# Editing a minibinder against a nucleotidyltransferase domain-containing protein

The target is a nucleotidyltransferase domain-containing protein from Eubacteriales.

Target sequence: MRSVSLTNDRGLKRILDIMERCSEKVDVKIMSIVLYGARAKGDKTSQSVYEFLVLSNNDTPLDKFILFNETVKLELLSEKYLNVNILNYTPEIFEEILYKDEMVGTFLYMICRENIILYDRYGTFMSIKERMLNSKIKSEEIFLRQCIEFSKKIGSEKWVRKFDKTLMHYMYRNNRKRL

Starting binder: MSKRERKKEKAKKLVEEHQELISEVLSEVLKYLKKNKLSPRESQKDYAKFQVMKTIKLRELMKKIEKVLK

Modelled complex:
């Protein structure tokens, strides 16, 4: 069902084509492309951001990540796609941030929880996602409190309220299970 | 001209201002990374913070555009 919906999204297909051509042009080997955010949840409007996580080969240097992002941005602008965002990491850095960075790792954890895998060579993203979701390193309560702290730091009252509600529902569920 | 065309022009200016700001911030980030001679790994971690902040700002922009076009 979900894959049928995505094959009818002409904007998504065009954006993916541009990313693939740019990766060849810049000589960046893409391992995974993952859609997240409103368009992965089905809560999209025509203005919703197409949000991608891209995992590139572990040998990819930072300057190539930046060049890839800028090349894709320019081609998207020429076709009037203004609402696209790309996060780039190597798999090693992505996994390290997930486990060790409280702020960025919180954001990336939310990507692991709700996403659509569009491309995943050798199961690179899926393997990291499964290790993260099976890990006992991070408490769900602590993670949600960090989301609230990040939201306060960036000044987003909407995000503070949204994550506060999520934390409250989590706490109610856990308390009821103990009884 | 038309109200619809004025709304589209306002939205276009918001996008242009956003992209100019992001380009300026990226330039400052690149300067910071060169000046501090961070390891490749530390540089990628600092760039990751910029990427998340950029995502947040783009989401804010798109909400503003929705209001303008409404």
């Amino acid at each position: 069902m979900r894959s049928v919906s995505l094959t009818n999204d002409r904007g998504l297909k065009r954006i993916l084509d541009i990313m693939e051509r740019c990766s060849e042009k810049v000589d960046v080997k893409i391992m995974s492309i993952v859609l997240y955010g409103a368009r992965a949840k089905g809560d999209k409007t025509s203005q919703s951001v197409y949000e991608f996580l891209v995992l590139s080969n572990n040998d990819t240097p930072l300057d190539k990540f930046i060049l890839f992002n800028e090349t894709v941005k320019l081609e998207l602008l020429s076709e009037k796609y203004l609402n696209v965002n790309i996060l780039n990491y190597t798999p090693e850095i992505f996994e390290e941030i997930l486990y060790k960075d409280e702020m960025v790792g919180t954001f990336l954890y939310m990507i692991c929880r709700e996403n659509i895998i569009l491309y995943d060579r050798y199961g690179t993203f899926m393997s990291i996602k499964e290790r993260m979701l099976n890990s006992k390193i991070k408490s769900e309560e602590i993670f949600l409190r960090q989301c609230i702290e990040f939201s306060k730091k960036i000044g987003s009252e909407k995000w503070v309220r949204k994550f506060d509600k999520t934390l409250m529902h989590y706490m109610y569920r856990n308390n009821r299970k103990r009884l | 001209m038309s109200k619809r065309e004025r709304k589209k022009e306002k939205a276009k200016k918001l996008v242009e201002e956003h992209q100019e700001l992001i380009s300026e911030v990226l330039s400052e980030v690149l300067k910071y990374l060169k000046k501090n001679k961070l390891s490749p790994r530390e540089s990628q971690k600092d760039y990751a913070k910029f990427q998340v902040m950029k995502t947040i700002k783009l989401r804010e922009l798109m909400k503003k555009i929705e209001k303008v076009l409404k």

All structures and binding outcomes here are computed predictions, not measurements.

## Round 1: arginine in place of Lys45, aspartate in place of Ile65, asparagine in place of Glu66

Q: On the binder's second helix, Lys45 forms a salt bridge with target Glu96, Ile65 grazes target Gln47, and Glu66 touches Gln47 and hydrogen-bonds to target Thr45. Which bin fits these edits: stronger binder, weaker binder, or no change?

A: Weaker binder, by prediction. The variant cannot be placed reliably, so contacts offer no explanation. The starting design remains the parent, the best so far.

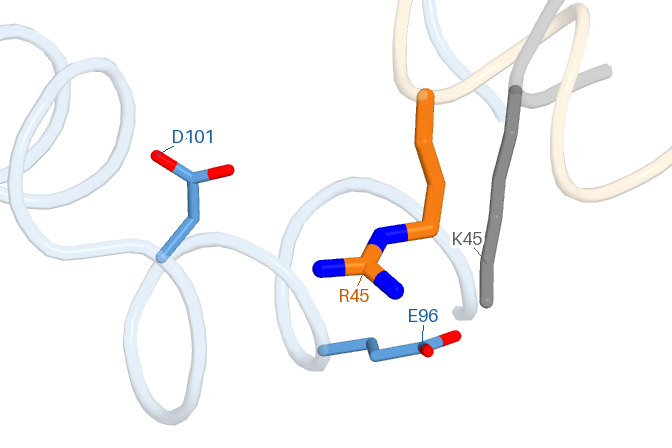
Arginine in place of Lys45 near target Glu96 and Asp101, with the old side chain gray, the new one orange and target residues blue. Each close-up shows one of several predicted models, with close polar atoms joined by dashes; only those that persist from model to model count as bonds in the text.

## Round 2: arginine in place of Lys45, asparagine in place of Ile65, alanine in place of Glu66

Q: The same binder residues change, again facing target Glu96, Gln47 and Thr45. Does this combination leave affinity intact?

A: No, predicted affinity drops. The binding arrangement is again uncertain, and no single edit can be blamed.

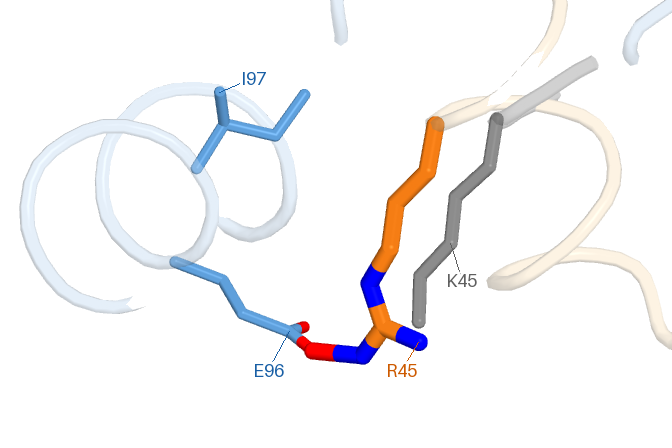
Arginine in place of Lys45, near target Glu96 and Ile97.

## Round 3: glutamate in place of Arg59

Q: Binder Arg59, on the second helix, rests against target Phe107 and forms a salt bridge with target Glu51. Does glutamate here leave binding unchanged?

A: No, predicted binding goes down sharply, and no dependable complex emerges. Reversing the charge probably turns attraction to Glu51 into repulsion.

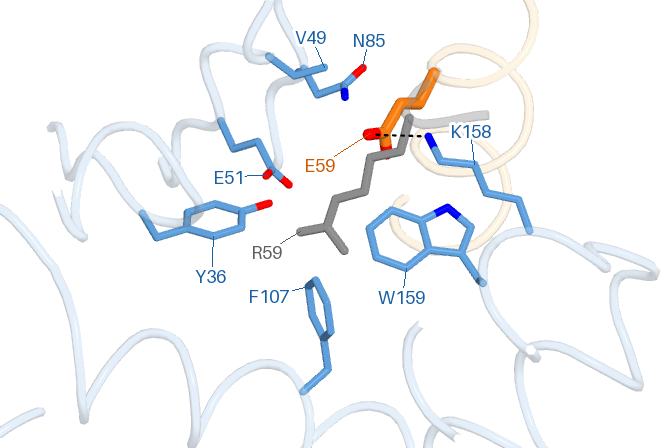
Glutamate in place of Arg59, near target Glu51 and Phe107.

## Round 4: isoleucine in place of Val15, methionine in place of Lys49, tryptophan in place of Gln51

Q: Val15, on the binder's first helix, touches target Leu82. On the second, Lys49 meets target Met103 and Val104, and Gln51 meets target Leu87. Would these edits tighten or loosen the grip?

A: Loosen it greatly, the prediction says, without settling on a placement. Tryptophan may be too bulky beside the target strand, but its effect is not isolated.

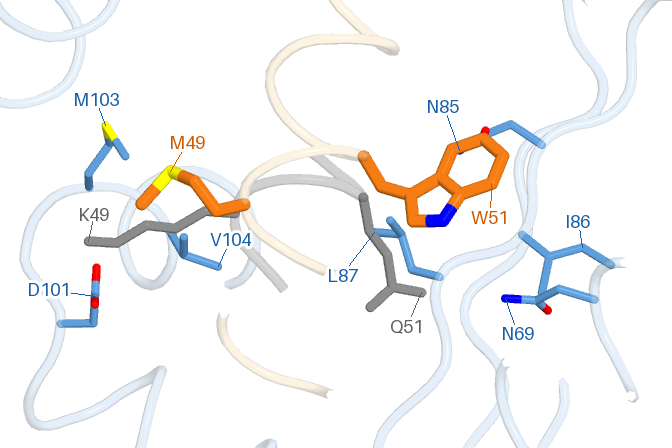
Tryptophan in place of Gln51 and methionine in place of Lys49, overlaid on the parent's pose near target Leu87, Met103 and Val104.

## Round 5: valine in place of Thr55

Q: Binder Thr55, on the second helix, hydrogen-bonds to target Asn85 and touches target Phe107. How would you characterise valine's effect on binding?

A: Favourable: predicted binding improves. Val55 loses the hydrogen bond but keeps both neighbours and adds target Leu87, while binder Gln51 gains a hydrogen bond to the backbone of target Asn88. Trading a hydroxyl for a methyl probably suits this largely nonpolar patch. This becomes the parent.

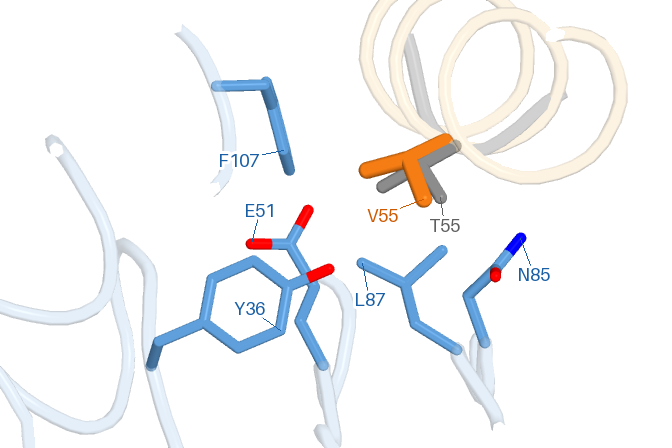
Valine in place of Thr55 near target Asn85, Leu87 and Phe107, with the old binder overlaid on the new pose.

## Round 6: asparagine in place of Gln19, methionine in place of Tyr47, proline in place of Arg59

Q: Binder Gln19, on the first helix, brushes target Leu77 and Leu82. On the second, Tyr47 lies against target Leu62 and Ile66, and Arg59 pairs with target Glu51. Stronger binder, weaker binder, or no change?

A: A much weaker binder is predicted, with no trustworthy pose. Proline removes the charge and may distort the helix, though the other edits could contribute.

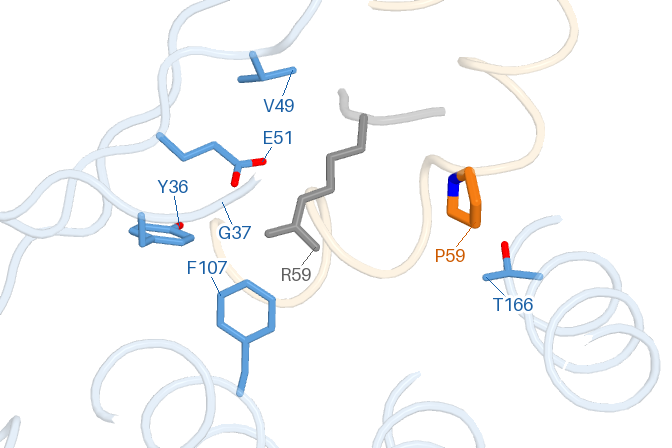
Proline in place of Arg59, overlaid on the parent's pose near target Glu51 and Phe107.

## Round 7: proline in place of Val25, glutamate in place of Asp46, proline in place of Met53

Q: Binder Val25, on the first helix, touches target Trp159. On the second, Asp46 meets target Phe150 and pairs with target Lys153, while Met53 nestles among target Met103, Cys147, Phe150, Trp159 and Phe163. Do these edits leave affinity intact?

A: No, predicted affinity drops. None of the new residues keeps a lasting contact, and the binder shifts, bringing its Leu26 against target Ile66. A proline in each helix plausibly disturbs the backbone.

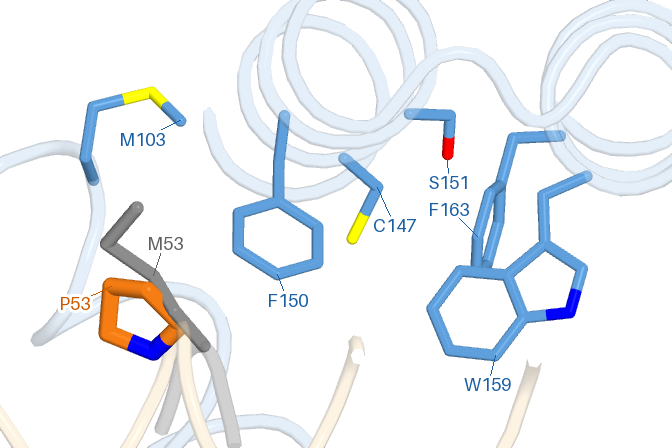
Proline in place of Met53, near target Met103, Phe150 and Trp159.

## Round 8: serine in place of Lys57

Q: Binder Lys57, on the second helix, touches target Trp159 and Phe163 and hydrogen-bonds to target Thr166 and the backbone of target Lys162. Does serine leave binding unchanged?

A: Yes, predicted binding is about unchanged, and the parent stays. Ser57 only skims Lys162, but binder Glu60 gains a salt bridge to it, perhaps compensating.

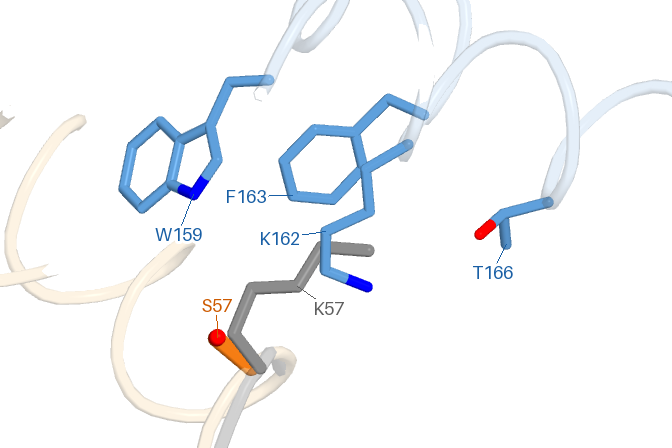
Serine in place of Lys57, near target Trp159, Lys162, Phe163 and Thr166.

## Round 9: leucine in place of Ser43, glycine in place of Asp46, threonine in place of Gln51

Q: Along the binder's second helix, Ser43 grazes target Leu62, Asp46 meets target Phe150 and Lys153, and Gln51 engages target Leu87 and Asn88. Would these edits tighten or loosen the grip?

A: Loosen it greatly, by prediction, leaving the pose unresolved. Glycine may destabilise the helix, and threonine may be too short to reach the Asn88 backbone.

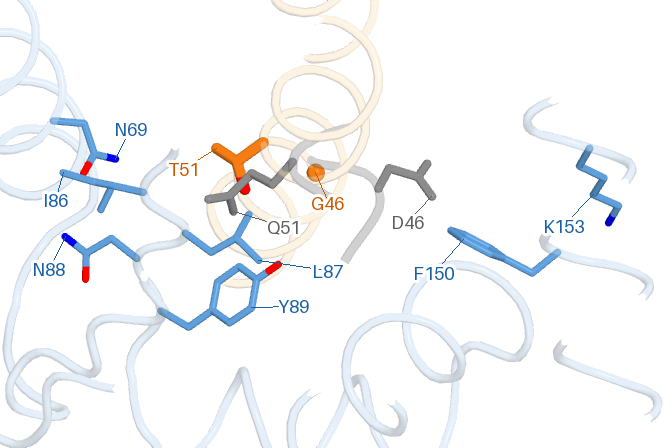
Threonine in place of Gln51 and glycine in place of Asp46, near target Leu87, Asn88, Phe150 and Lys153.

## Round 10: glycine in place of Val25, proline in place of Met53, threonine in place of Lys57

Q: These binder residues all touch target Trp159, and Met53 and Lys57 also reach target Phe163. How would you characterise the edits' effect?

A: Unfavourable: predicted binding suffers badly. No reliable complex is available to inspect, but glycine and proline probably weaken the helices.

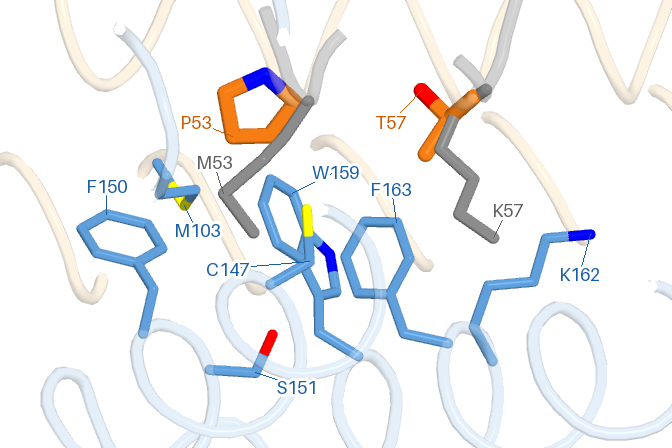
Proline in place of Met53 and threonine in place of Lys57, near target Phe150, Trp159 and Phe163.

## Round 11: glutamine in place of Leu30

Q: Binder Leu30, on the first helix, makes only glancing contact with target Ile66. Which bin fits glutamine: stronger binder, weaker binder, or no change?

A: A much weaker binder is predicted, its placement uncertain. So faint a contact hardly explains this; leucine may instead help hold the binder's helices together.

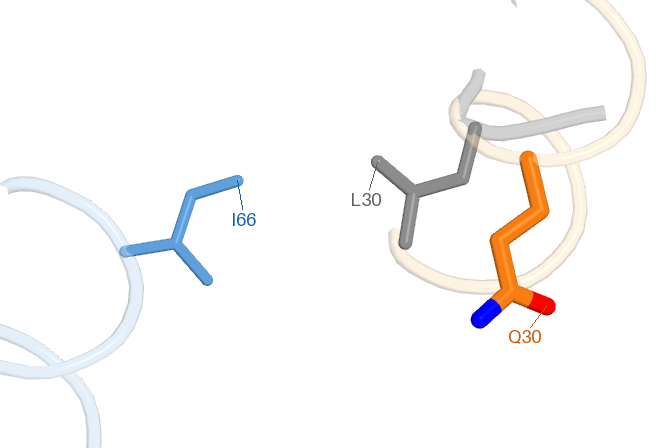
Glutamine in place of Leu30, overlaid on the parent's pose near target Ile66.

## Round 12: glutamate in place of Asp46, leucine in place of Met53, phenylalanine in place of Ile56

Q: On the binder's second helix, Asp46 pairs with target Lys153, Met53 sits against the target cluster around Phe150, and Ile56 touches target Phe143 and Phe163. Do these edits leave affinity intact?

A: No, predicted affinity actually increases. Phe56 lies against target Phe107 and Trp159, while Glu46 and Leu53 hold no persistent contact. Binder Gln44 gains target Ile93, and binder Leu21 leaves the Trp159 area. Aromatic packing may outweigh the losses, though no edit is tested alone. All three enter the parent.

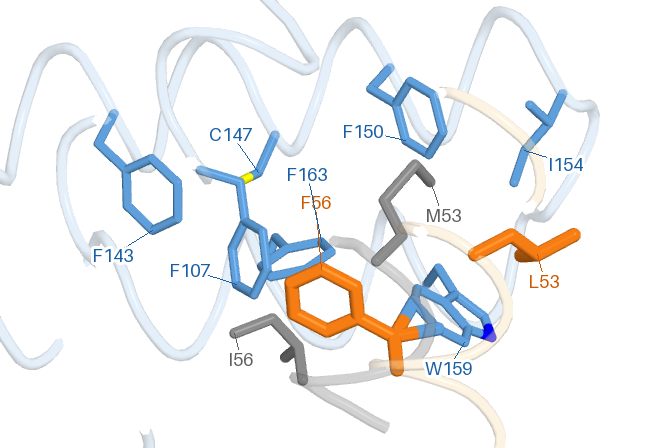
Phenylalanine in place of Ile56 and leucine in place of Met53, near target Phe107, Phe150 and Trp159.

## Round 13: lysine in place of Arg41, serine in place of Ala48, alanine in place of Glu66

Q: On the binder's second helix, Arg41 touches target Ile93 and pairs with target Glu96, Ala48 meets target Tyr89, and Glu66 meets target Gln47. Do these edits leave binding unchanged?

A: No, predicted binding goes up. Lys41 keeps those partners and adds a salt bridge to target Glu92, Ser48 hydrogen-bonds to Tyr89, and Ala66 merely brushes Gln47. The added polar contacts plausibly help, but the credit cannot be divided. This becomes the parent.

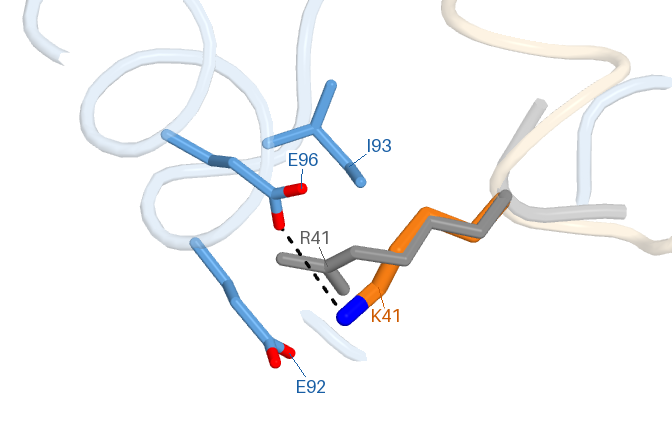
Lysine in place of Arg41, near target Glu92, Ile93 and Glu96.

## Round 14: leucine in place of Glu28

Q: Binder Glu28, on the first helix, has no regular partner on the target. Would leucine tighten or loosen the grip?

A: Loosen it, in the model. Leu28 finds no partner either, and binder Ser48 loses its hydrogen bond to target Tyr89. The contacts do not reveal how the edit causes this.

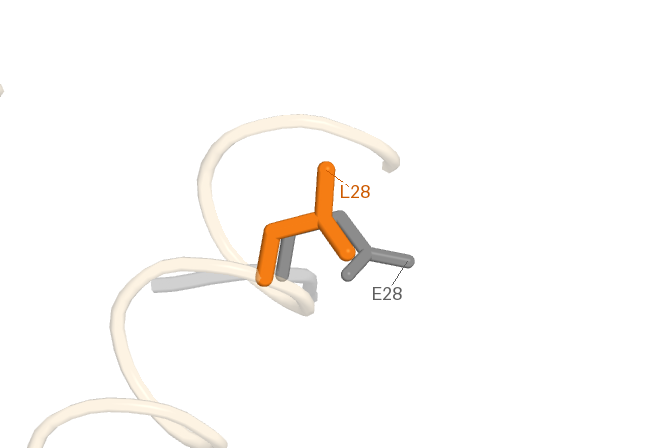
Leucine in place of Glu28, with no target residue close enough to draw.

## Round 15: alanine in place of Gln44, asparagine in place of Lys49, isoleucine in place of Val52

Q: On the binder's second helix, Gln44 touches target Leu62, Phe65 and Ile93, Lys49 grazes target Val104, and Val52 meets target Val104, Phe107 and Phe150. How would you characterise the edits' effect?

A: Neutral: predicted binding is essentially unaltered, and the parent stays. Ala44 keeps only Ile93, Asn49 still grazes Val104, and Ile52 trades Phe150 for target Leu87. Binder Tyr47 gains a hydrogen bond to target Asn69, so gains and losses may cancel.

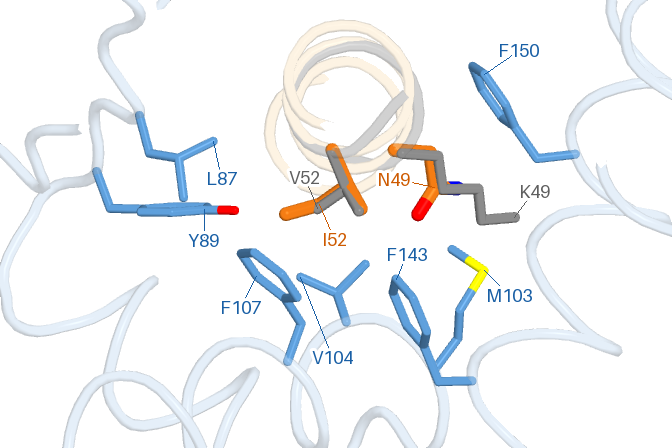
Isoleucine in place of Val52 and asparagine in place of Lys49 near target Leu87, Val104 and Phe107, with the old binder overlaid on the new pose.

## Round 16: tyrosine in place of His18

Q: Binder His18, on the first helix, makes no sustained target contact. Does tyrosine give a stronger binder, a weaker binder, or no change?

A: No appreciable change is predicted, and the parent stays. Tyr18 also lacks a partner, which probably explains the result, although binder Leu58 loses touch with target Asn83 and Val84.

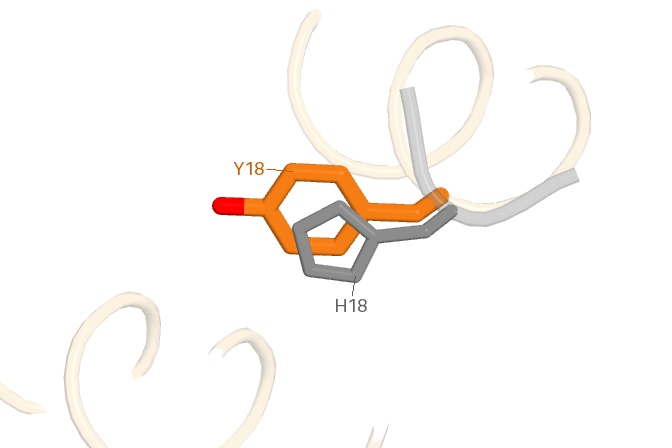
Tyrosine in place of His18, with no target residue close enough to draw.

## The resulting design

The best design comes from round 13 and is predicted to bind far better than the start. Its new residues are Lys41, Glu46, Ser48, Leu53, Val55, Phe56 and Ala66.

Final binder: MSKRERKKEKAKKLVEEHQELISEVLSEVLKYLKKNKLSPKESQKEYSKFQVLKVFKLRELMKKIAKVLK

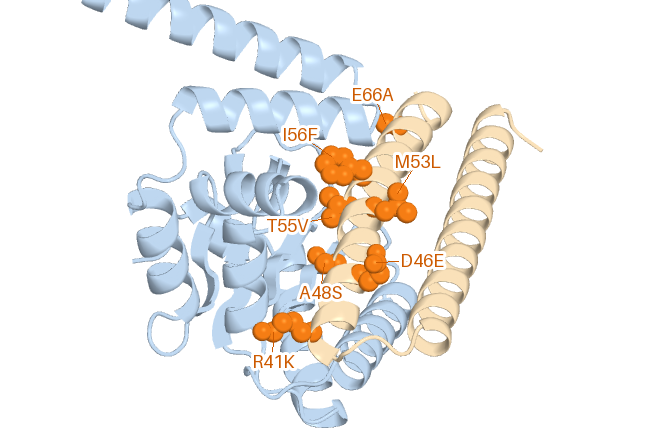
The final complex, target pale blue and binder pale orange, with side chains that differ from the start as orange spheres.

## What this target wants

The predictions favour an interface carried by the binder's second helix, with a nonpolar centre. Binder Val52, Val55 and Phe56 gather around target Phe107, and Phe56 also reaches target Phe150, Ile154 and Trp159. Valine at 55 is the only improvement shown in isolation. Binder Tyr47, Leu58 and Met62 extend the packing on either side.

Around that centre, the favoured design offers positive side chains to target glutamates: Lys41 to Glu92 and Glu96, Lys45 to Glu96, and Arg59 to Glu51. Binder Ser48 supplies a small hydrogen-bond partner for target Tyr89, and binder Gln51 a longer one for the backbone of target Asn88.

The predictions argue against glutamate at binder position 59 and, from combined edits only, against replacing Gln51 or putting proline or glycine within the helices. They also favour keeping binder Leu30 and Glu28: a residue with little target contact is not necessarily free to change.